# Editing an antibody Fv against PCC1

The target was EKC/KEOPS complex subunit PCC1 from Debaryomyces hansenii.

Target sequence: MTTQTITDEKLSHQVSINIPFESEKQASIACNSLSPDLILRSTELSVSCRSSDRNLICEFSGSSDRVIRVAISSVIDNLKTIIECMDEFDAKEDVIFTEA

Starting Fv, numbered sequentially along each chain: VH: EVQLLESGGGLVQPGGSLRLSCAASGFTFDDYTMSWVRQAPGKGLEWVSSIFPILTDGYYADSVKGRFTISRDNSKNTLYLQMNSLRAEDTAVYYCARLPGPLGPYLRVNPVWGQGTTVTVSS VL: QAVLTQPASLSASPGASASLTCTLRSGISVGKYHIYWYQQKPGSPPQYLLRYFIEFLKQQGSGVPSRFSGSKDASANAGILLISGLQSEDEADYYCMILHSKEVVFGGGTKLTVL

Predicted complex (target, then binder):
């Protein structure tokens, strides 16, 4: 039995992921697109995301490794959609920007 | 083909109980947030409850907290709503819905609704 | 104070456009939310139309005509559903929805009449 000091004992498993983007603006947009409602706190899982420089940083705390793996998979799946949309938009914007 | 089929509605007296079921097919049920949404006669949509992938606790509207319990059986691809201490204002069509939530592939999900099951709470 | 406010009714002529608003209450910003839209005809369940966050991050529902589109009006703190080229079958109730505080929140709905 392991008790972490003054921390939430039910959420003893912790993972942080760092996802680099091509620019600070892209990282900020990705963070904002995950919506404030993605920030989840419960007795089983805590998920939060923030942007710092060109990085999106997502922090996970969970009651088990299984709960964390599901949460990470969820964030990654939604990020895949965001990145695919960014790539499509940037290709169109690159054409427009080079003309300007 | 994604399909949701509700059952278990009926006529019940105030203070009674009903259990609604929703049989799901055409998608990986375990991975999605599932919800109950109700609509009283002539009224708008009211969210009742959601249950997220992997988590055991459901989330509930204030109007039903303590009386209703959402659950899922992933082995049967079935969503449930246990309704206790029913009141006249619970009279509505109850829809099972695959709606977005904070867990699951919510940005790519196409929300899907069942046909609904009618609950009437009357003396 | 309701989280989402929609006008109760709206009328427009066939072939015209209708702009349906979904206003978020003071203290929450439309820019931070994915706005979902649903159509509901009498006696039928709601049907998903589209979701809008920003122009490059949006989704059209399966089989939903391109004359249905989403946007936002930041100055009004509102999501917008635009239906262009109105047809008689567009007469329906329209609901907006957001995820807020882990809950699903619906607007009160707008009844669109095509005359």
């Amino acid at each position: 039995m392991t008790t972490q000091t003054i921390t939430d004992e039910k959420l003893s498993h912790q993972v942080s992921i760092n996802i680099p983007f091509e620019s600070e603006k892209q990282a900020s947009i990705a963070c904002n697109s995950l919506s404030p409602d993605l920030i989840l706190r419960s007795t089983e899982l805590s998920v939060s995301c923030r942007s710092s420089d060109r990085n999106l940083i997502c922090e996970f705390s969970g009651s088990s490794d299984r709960v964390i793996r599901v949460a990470i998979s969820s964030v990654i799946d939604n990020l895949k959609t965001i990145i695919e949309c960014m790539d499509e938009f940037d290709a169109k914007e690159d054409v427009i920007f080079t003309e300007a | 083909e994604v399909q949701l089929l509700e059952s278990g509605g009926g006529l019940v007296q105030p203070g009674g109980s009903l259990r609604l079921s929703c049989a799901a097919s055409g998608f990986t049920f375990d991975d999605y947030t599932m919800s109950w949404v109700r609509q009283a006669p002539g009224k708008g949509l009211e969210w009742v409850s959601s249950i997220f992938p992997i988590l055991t606790d459901g989330y509930y509207a204030d109007s039903v907290k303590g009386r209703f319990t959402i659950s899922r059986d992933n082995s049967k691809n079935t969503l449930y709503l246990q309704m206790n201490s029913l009141r006249a204002e619970d009279t509505a069509v109850y829809y099972c819905a695959r709606l977005p939530g904070p867990l699951g592939p919510y940005l790519r999900v196409n929300p899907v609704w069942g046909q609904g099951t009618t609950v009437t709470v009357s003396s | 104070q309701a989280v989402l406010t929609q006008p109760a009714s709206l009328s427009a002529s066939p072939g015209a456009s209708a702009s349906l608003t979904c206003t978020l209450r003071s203290g929450i910003s439309v820019g931070k939310y994915h706005i979902y839209w649903y159509q509901q005809k009498p006696g039928s369940p709601p049907q998903y139309l589209l979701r809008y966050f920003i122009e490059f991050l949006k989704q059209q529902g399966s089989g939903v005509p391109s004359r249905f589109s989403g946007s936002k009006d930041a100055s009004a703190n509102a999501g917008i559903l635009l239906i262009s080229g109105l047809q008689s079958e567009d007469e329906a109730d329209y609901y907006c929805m957001i995820l807020h505080s882990k809950e699903v929140v619906f607007g009160g709905g707008t009844k669109l009449t095509v005359l």

All structures and outcomes here were computed, so the verdicts reflect predicted interface scores rather than measured affinities.

## VH/VL variant with VL F53L

VL F53L left the score about where it began. In CDR-L2, Phe53 had rested against target Asn32 and Ser33, whereas leucine reached only Ser33. The smaller hydrophobic group seemed an adequate substitute, but the starting design remained the running best.

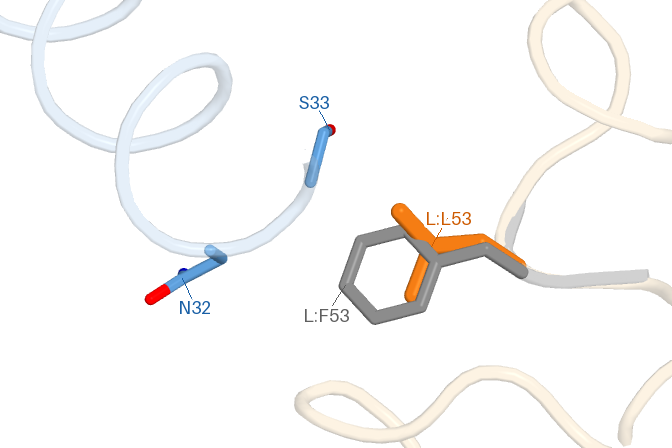
VL F53L beside target Asn32 and Ser33, with the old side chain gray, the new one orange and target residues blue. Here and below, any dashes link polar atoms that lie close in one sampled model; the description keeps to bonds found in a majority of the models.

## VH I54L

By the score, VH I54L was level with the running best. Ile54 in CDR-H2 lay against the target's helical Arg66, Val67 and Val70. Leucine kept all but Val67, suggesting some tolerance for a change in branching, and was not carried forward.

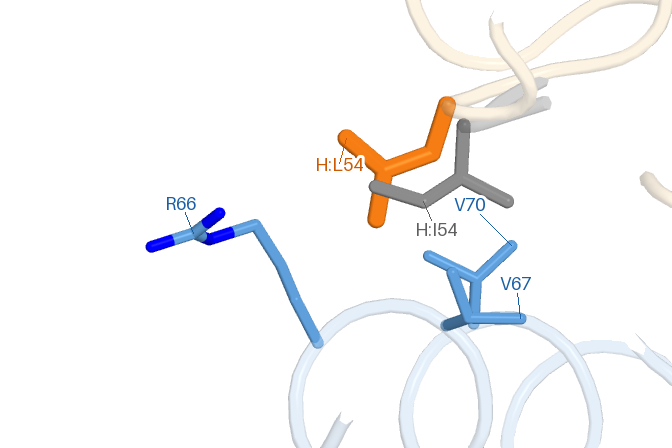
VH I54L with target Arg66, Val67 and Val70.

## VH L107K

The VH L107K variant was inferior by the score. Leu107 in CDR-H3 had packed against target Asn78, Thr81 and Ile82 while its backbone hydrogen-bonded to Asn78. Lysine kept that bond and added hydrogen bonds to target Ser33, but lost Thr81. Placing a charge beside nonpolar Ile82 may have cost more than the new bonds repaid.

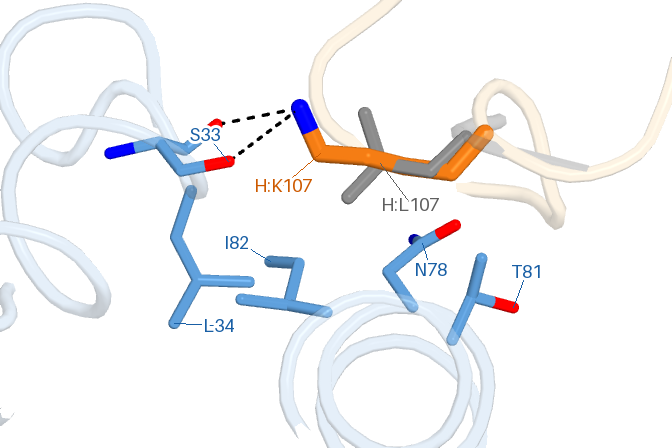
VH L107K with target Ser33, Asn78, Thr81 and Ile82.

## VL H100N

VL H100N proved slightly superior and became the running best. His100 in CDR-L3 had made no persistent target contact, and asparagine only grazed target Asp37. The contacts did not explain this small gain.

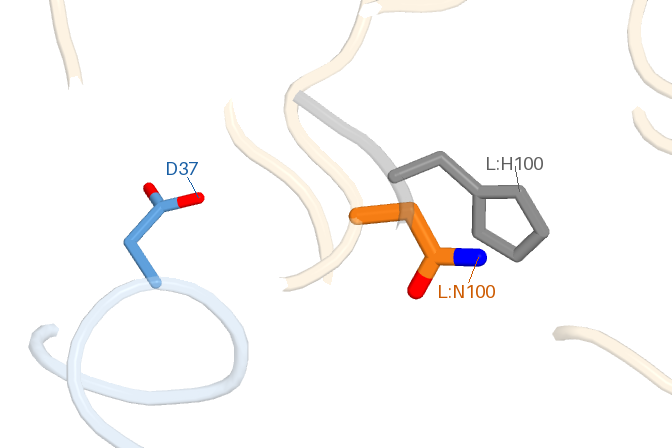
VL H100N near target Asp37.

## VH I54F/Y106S

Together, VH I54F/Y106S made no appreciable difference to the score and were not kept. Phenylalanine retained target Val70 but exchanged Arg66 and Val67 for Leu45 and Ala71. In CDR-H3, Tyr106 had packed against target Asp37 and Asn78, with a backbone hydrogen bond to the latter, while serine merely brushed Asn78. Both edits might have been neutral, or their effects might have cancelled.

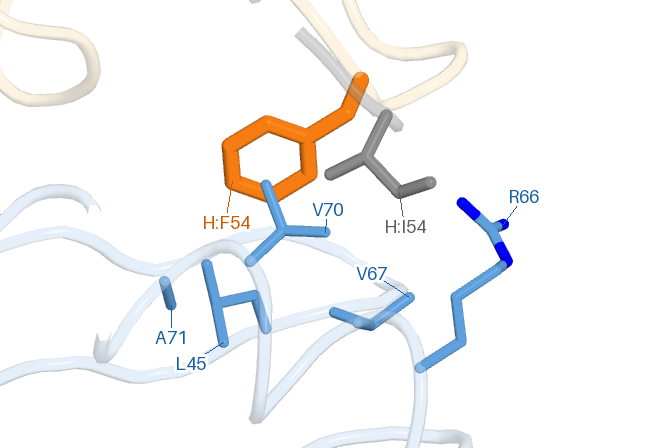
VH I54F among target Leu45, Arg66, Val67, Val70 and Ala71.

## VH L103M/G104N

The CDR-H3 pair VH L103M/G104N scored as inferior to the running best. Methionine preserved leucine's contacts with target Leu45 and Ala71, adding Ile39, Val70 and a backbone hydrogen bond to Ser74. Asparagine retained glycine's backbone bonds to target Ser74 and Asn78. Elsewhere, VH Asp57 lost hydrogen bonds to target Thr43 and Glu44. The extra bulk may have strained the loop, though neither edit could be blamed alone.

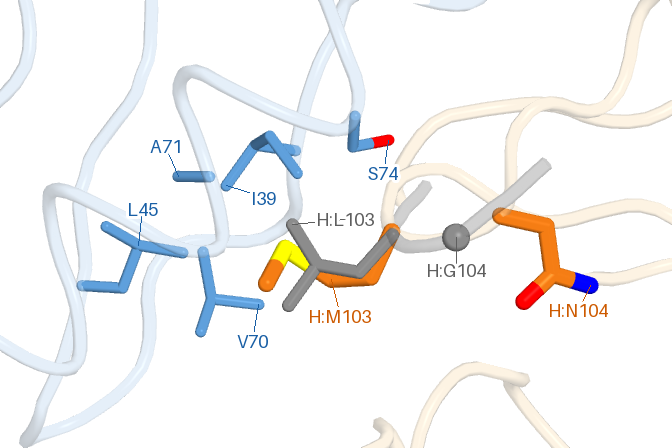
VH L103M/G104N with target Ile39, Leu45, Val70, Ala71 and Ser74.

## VL F53N

VL F53N gave an inferior score. The ring's packing against target Asn32 and Ser33 dwindled to a glancing contact with Ser33. Since leucine had been tolerated, this position probably needed nonpolar surface more than aromaticity, even opposite polar residues.

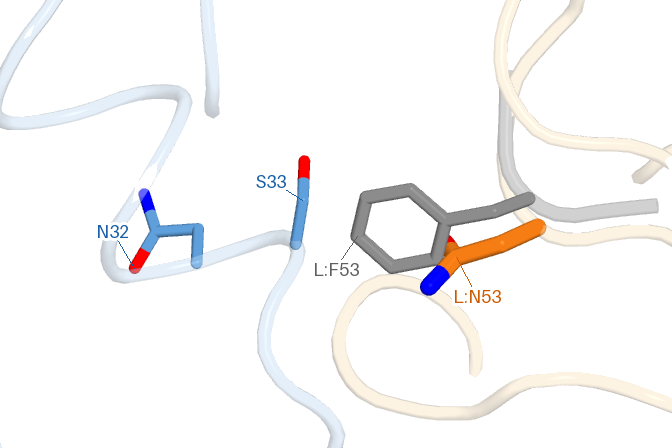
VL F53N beside target Asn32 and Ser33.

## VL L99R

With VL L99R the score was superior, and the edit joined VL H100N in the running best. Leu99 in CDR-L3 had lain against target Asp37, whereas arginine only skimmed Pro36. A positive charge near Asp37 plausibly suited this loop, but no salt bridge from Arg99 appeared in this variant, so the contacts left the reason open.

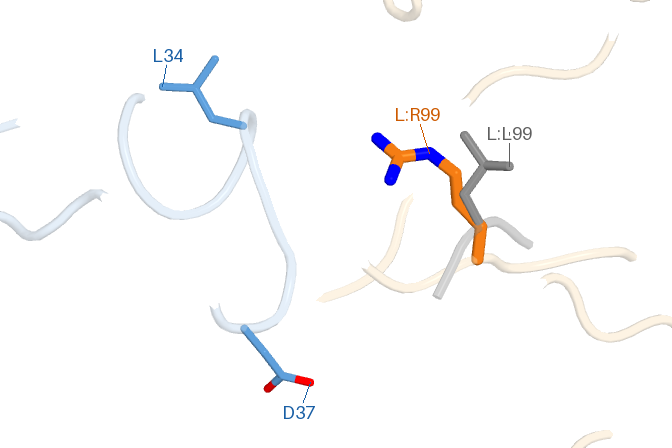
VL L99R with target Leu34 and Asp37.

## VL H34A/L57V

The VL H34A/L57V variant came out inferior. Alanine in CDR-L1 gave up histidine's hydrogen bond to the target Ser33 backbone and scarcely reached Pro36. In CDR-L2, valine met target Ser33 instead of Ile82 and Cys85, which leucine had covered. Either the lost bond or the lost hydrophobic packing could have been responsible.

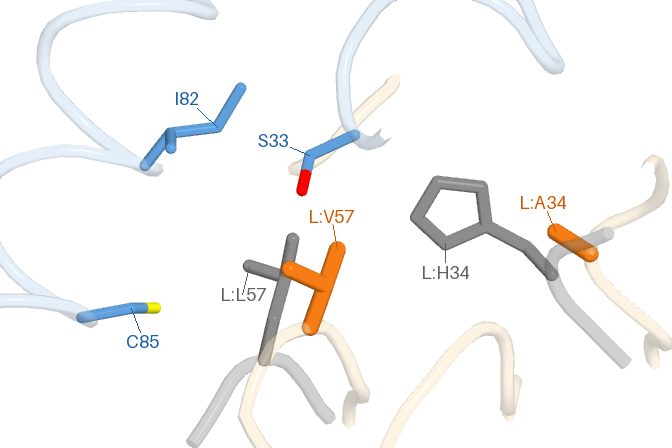
VL H34A/L57V with target Ser33, Ile82 and Cys85.

## VH L107H

By the score, VH L107H was inferior. Histidine retained leucine's contacts with target Asn78, Thr81 and Ile82 and added a hydrogen bond to the Ser33 backbone. As with lysine, a polar group seemed a poor match for this site, although hydrogen bonds lost by VH Asp57 and Arg108 may also have mattered.

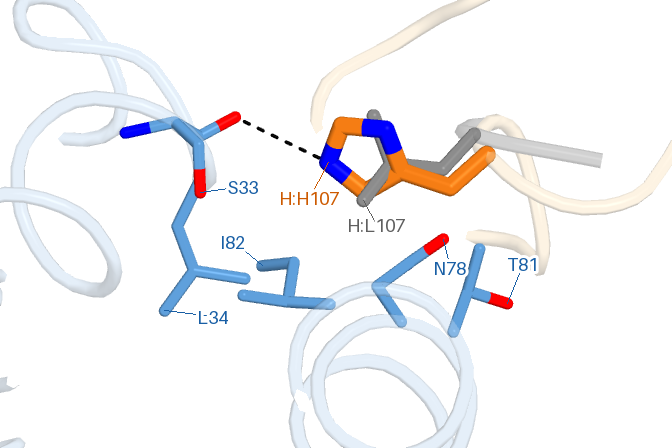
VH L107H with target Ser33, Asn78, Thr81 and Ile82.

## VH L107D

VH L107D was far inferior to the running best. Aspartate held none of leucine's target contacts, and neighbouring VH Gly104 and Tyr106 lost their backbone bonds to the target helix, at Ser74 and Asn78. A short carboxylate is costly to remove from water, and it probably unseated this stretch of CDR-H3.

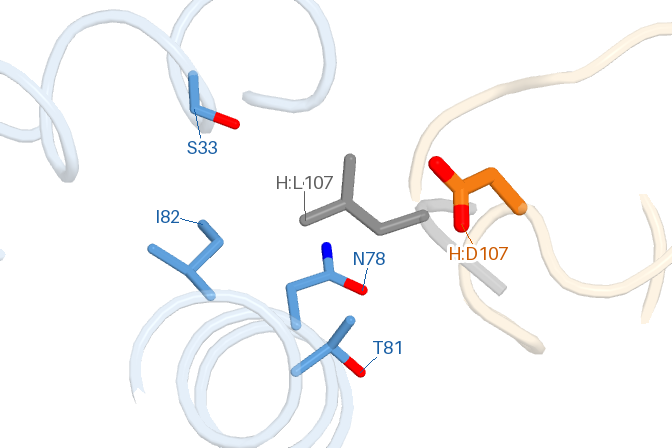
VH L107D with target Ser33, Asn78, Thr81 and Ile82.

## VH I54W

The score hardly moved with VH I54W, so isoleucine stayed. Tryptophan kept target Val70 and reached Ser74 while giving up Arg66 and Val67. Every hydrophobic residue tried here touched Val70 and scored similarly, suggesting a site permissive about size.

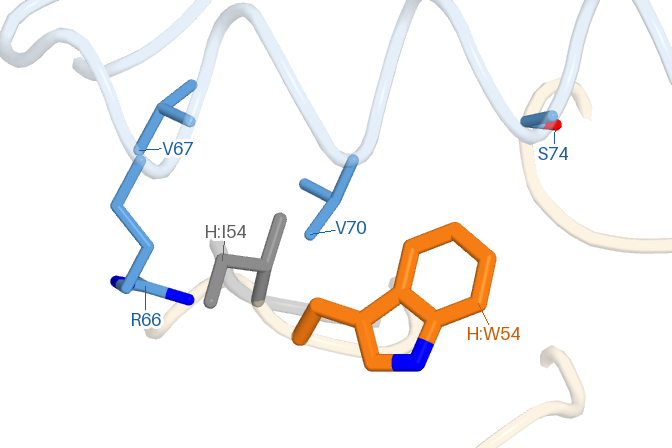
VH I54W with target Arg66, Val67, Val70 and Ser74.

## VH P102Y

VH P102Y roughly tied with the running best and was not retained. Pro102 in CDR-H3 had only light contact with target Leu40 and Ser74. Tyrosine packed against Ser35, Pro36 and Leu38 and hydrogen-bonded to Asp37. Losses in CDR-H2, including the bonds from VH Asp57 to target Thr43 and Glu44, may have offset these gains.

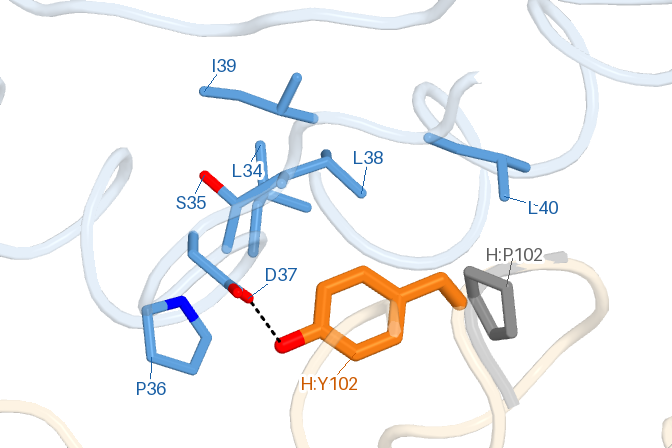
VH P102Y alongside target Leu34 through Leu40.

## VH Y106S/VL K102D

VH Y106S/VL K102D was superior by the score, and both edits were kept. Serine preserved tyrosine's backbone bond to target Asn78 and replaced its packing with hydrogen bonds to Asp37 and Asn78. In CDR-L3, Lys102 had touched target Leu40 and bonded to the Arg41 backbone; aspartate instead formed a salt bridge with Arg41. Charge complementarity was a plausible contributor, but neither edit was tested alone, and the earlier Y106S variant had a different partner and background.

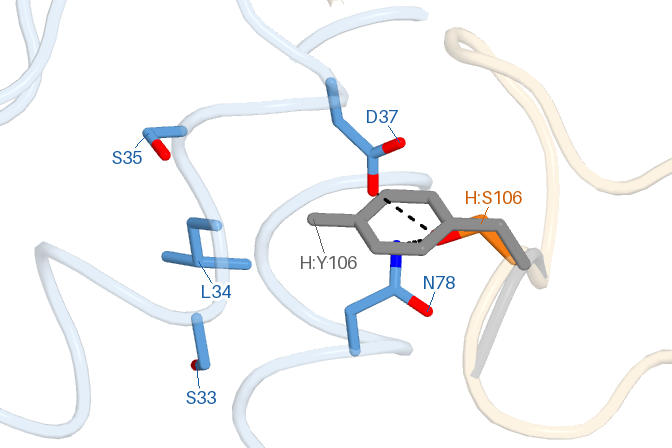
VH Y106S with target Ser33, Ser35, Asp37 and Asn78.

## The final design and what the predictions favored

The overall best carried VH Y106S and VL L99R/H100N/K102D. It was far superior to the start by the score, and its interface was predicted with confidence.

Final Fv: VH: EVQLLESGGGLVQPGGSLRLSCAASGFTFDDYTMSWVRQAPGKGLEWVSSIFPILTDGYYADSVKGRFTISRDNSKNTLYLQMNSLRAEDTAVYYCARLPGPLGPSLRVNPVWGQGTTVTVSS VL: QAVLTQPASLSASPGASASLTCTLRSGISVGKYHIYWYQQKPGSPPQYLLRYFIEFLKQQGSGVPSRFSGSKDASANAGILLISGLQSEDEADYYCMIRNSDEVVFGGGTKLTVL

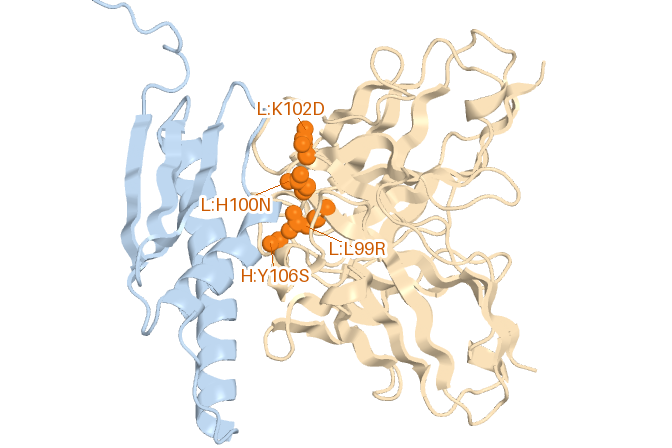
The final complex, with the target pale blue, the binder pale orange and side chains that differ from the start as orange spheres.

The predictions favored CDR-H3 seated along the target's Ser74 to Ile82 helix, held by backbone bonds from VH Leu103, Gly104, Ser106 and Leu107. Nonpolar Leu107 was preferred to every replacement tried, and VH Arg108 paired with target Asp77. Hydrophobic side chains suited VL 53, opposite target Asn32 and Ser33, and VH 54, opposite Val70, with latitude in shape. VL Leu57 and the untested Phe56 covered the target patch around Cys85.

Along the target's Pro36 to Arg41 stretch, the favored design offered complementary charges and hydrogen bonds. In the final model VL Arg99 formed a salt bridge with target Asp37, VH Ser106 bonded to the same residue, and VL Asp102 and Glu103 paired with target Arg41.

The predictions argued against polar or charged residues at VH 107, especially aspartate, and against asparagine at VL 53. They also disfavored enlarging VH Leu103 and Gly104 together or trimming VL His34 and Leu57 together. Extra contacts alone were no assurance of stronger predicted binding.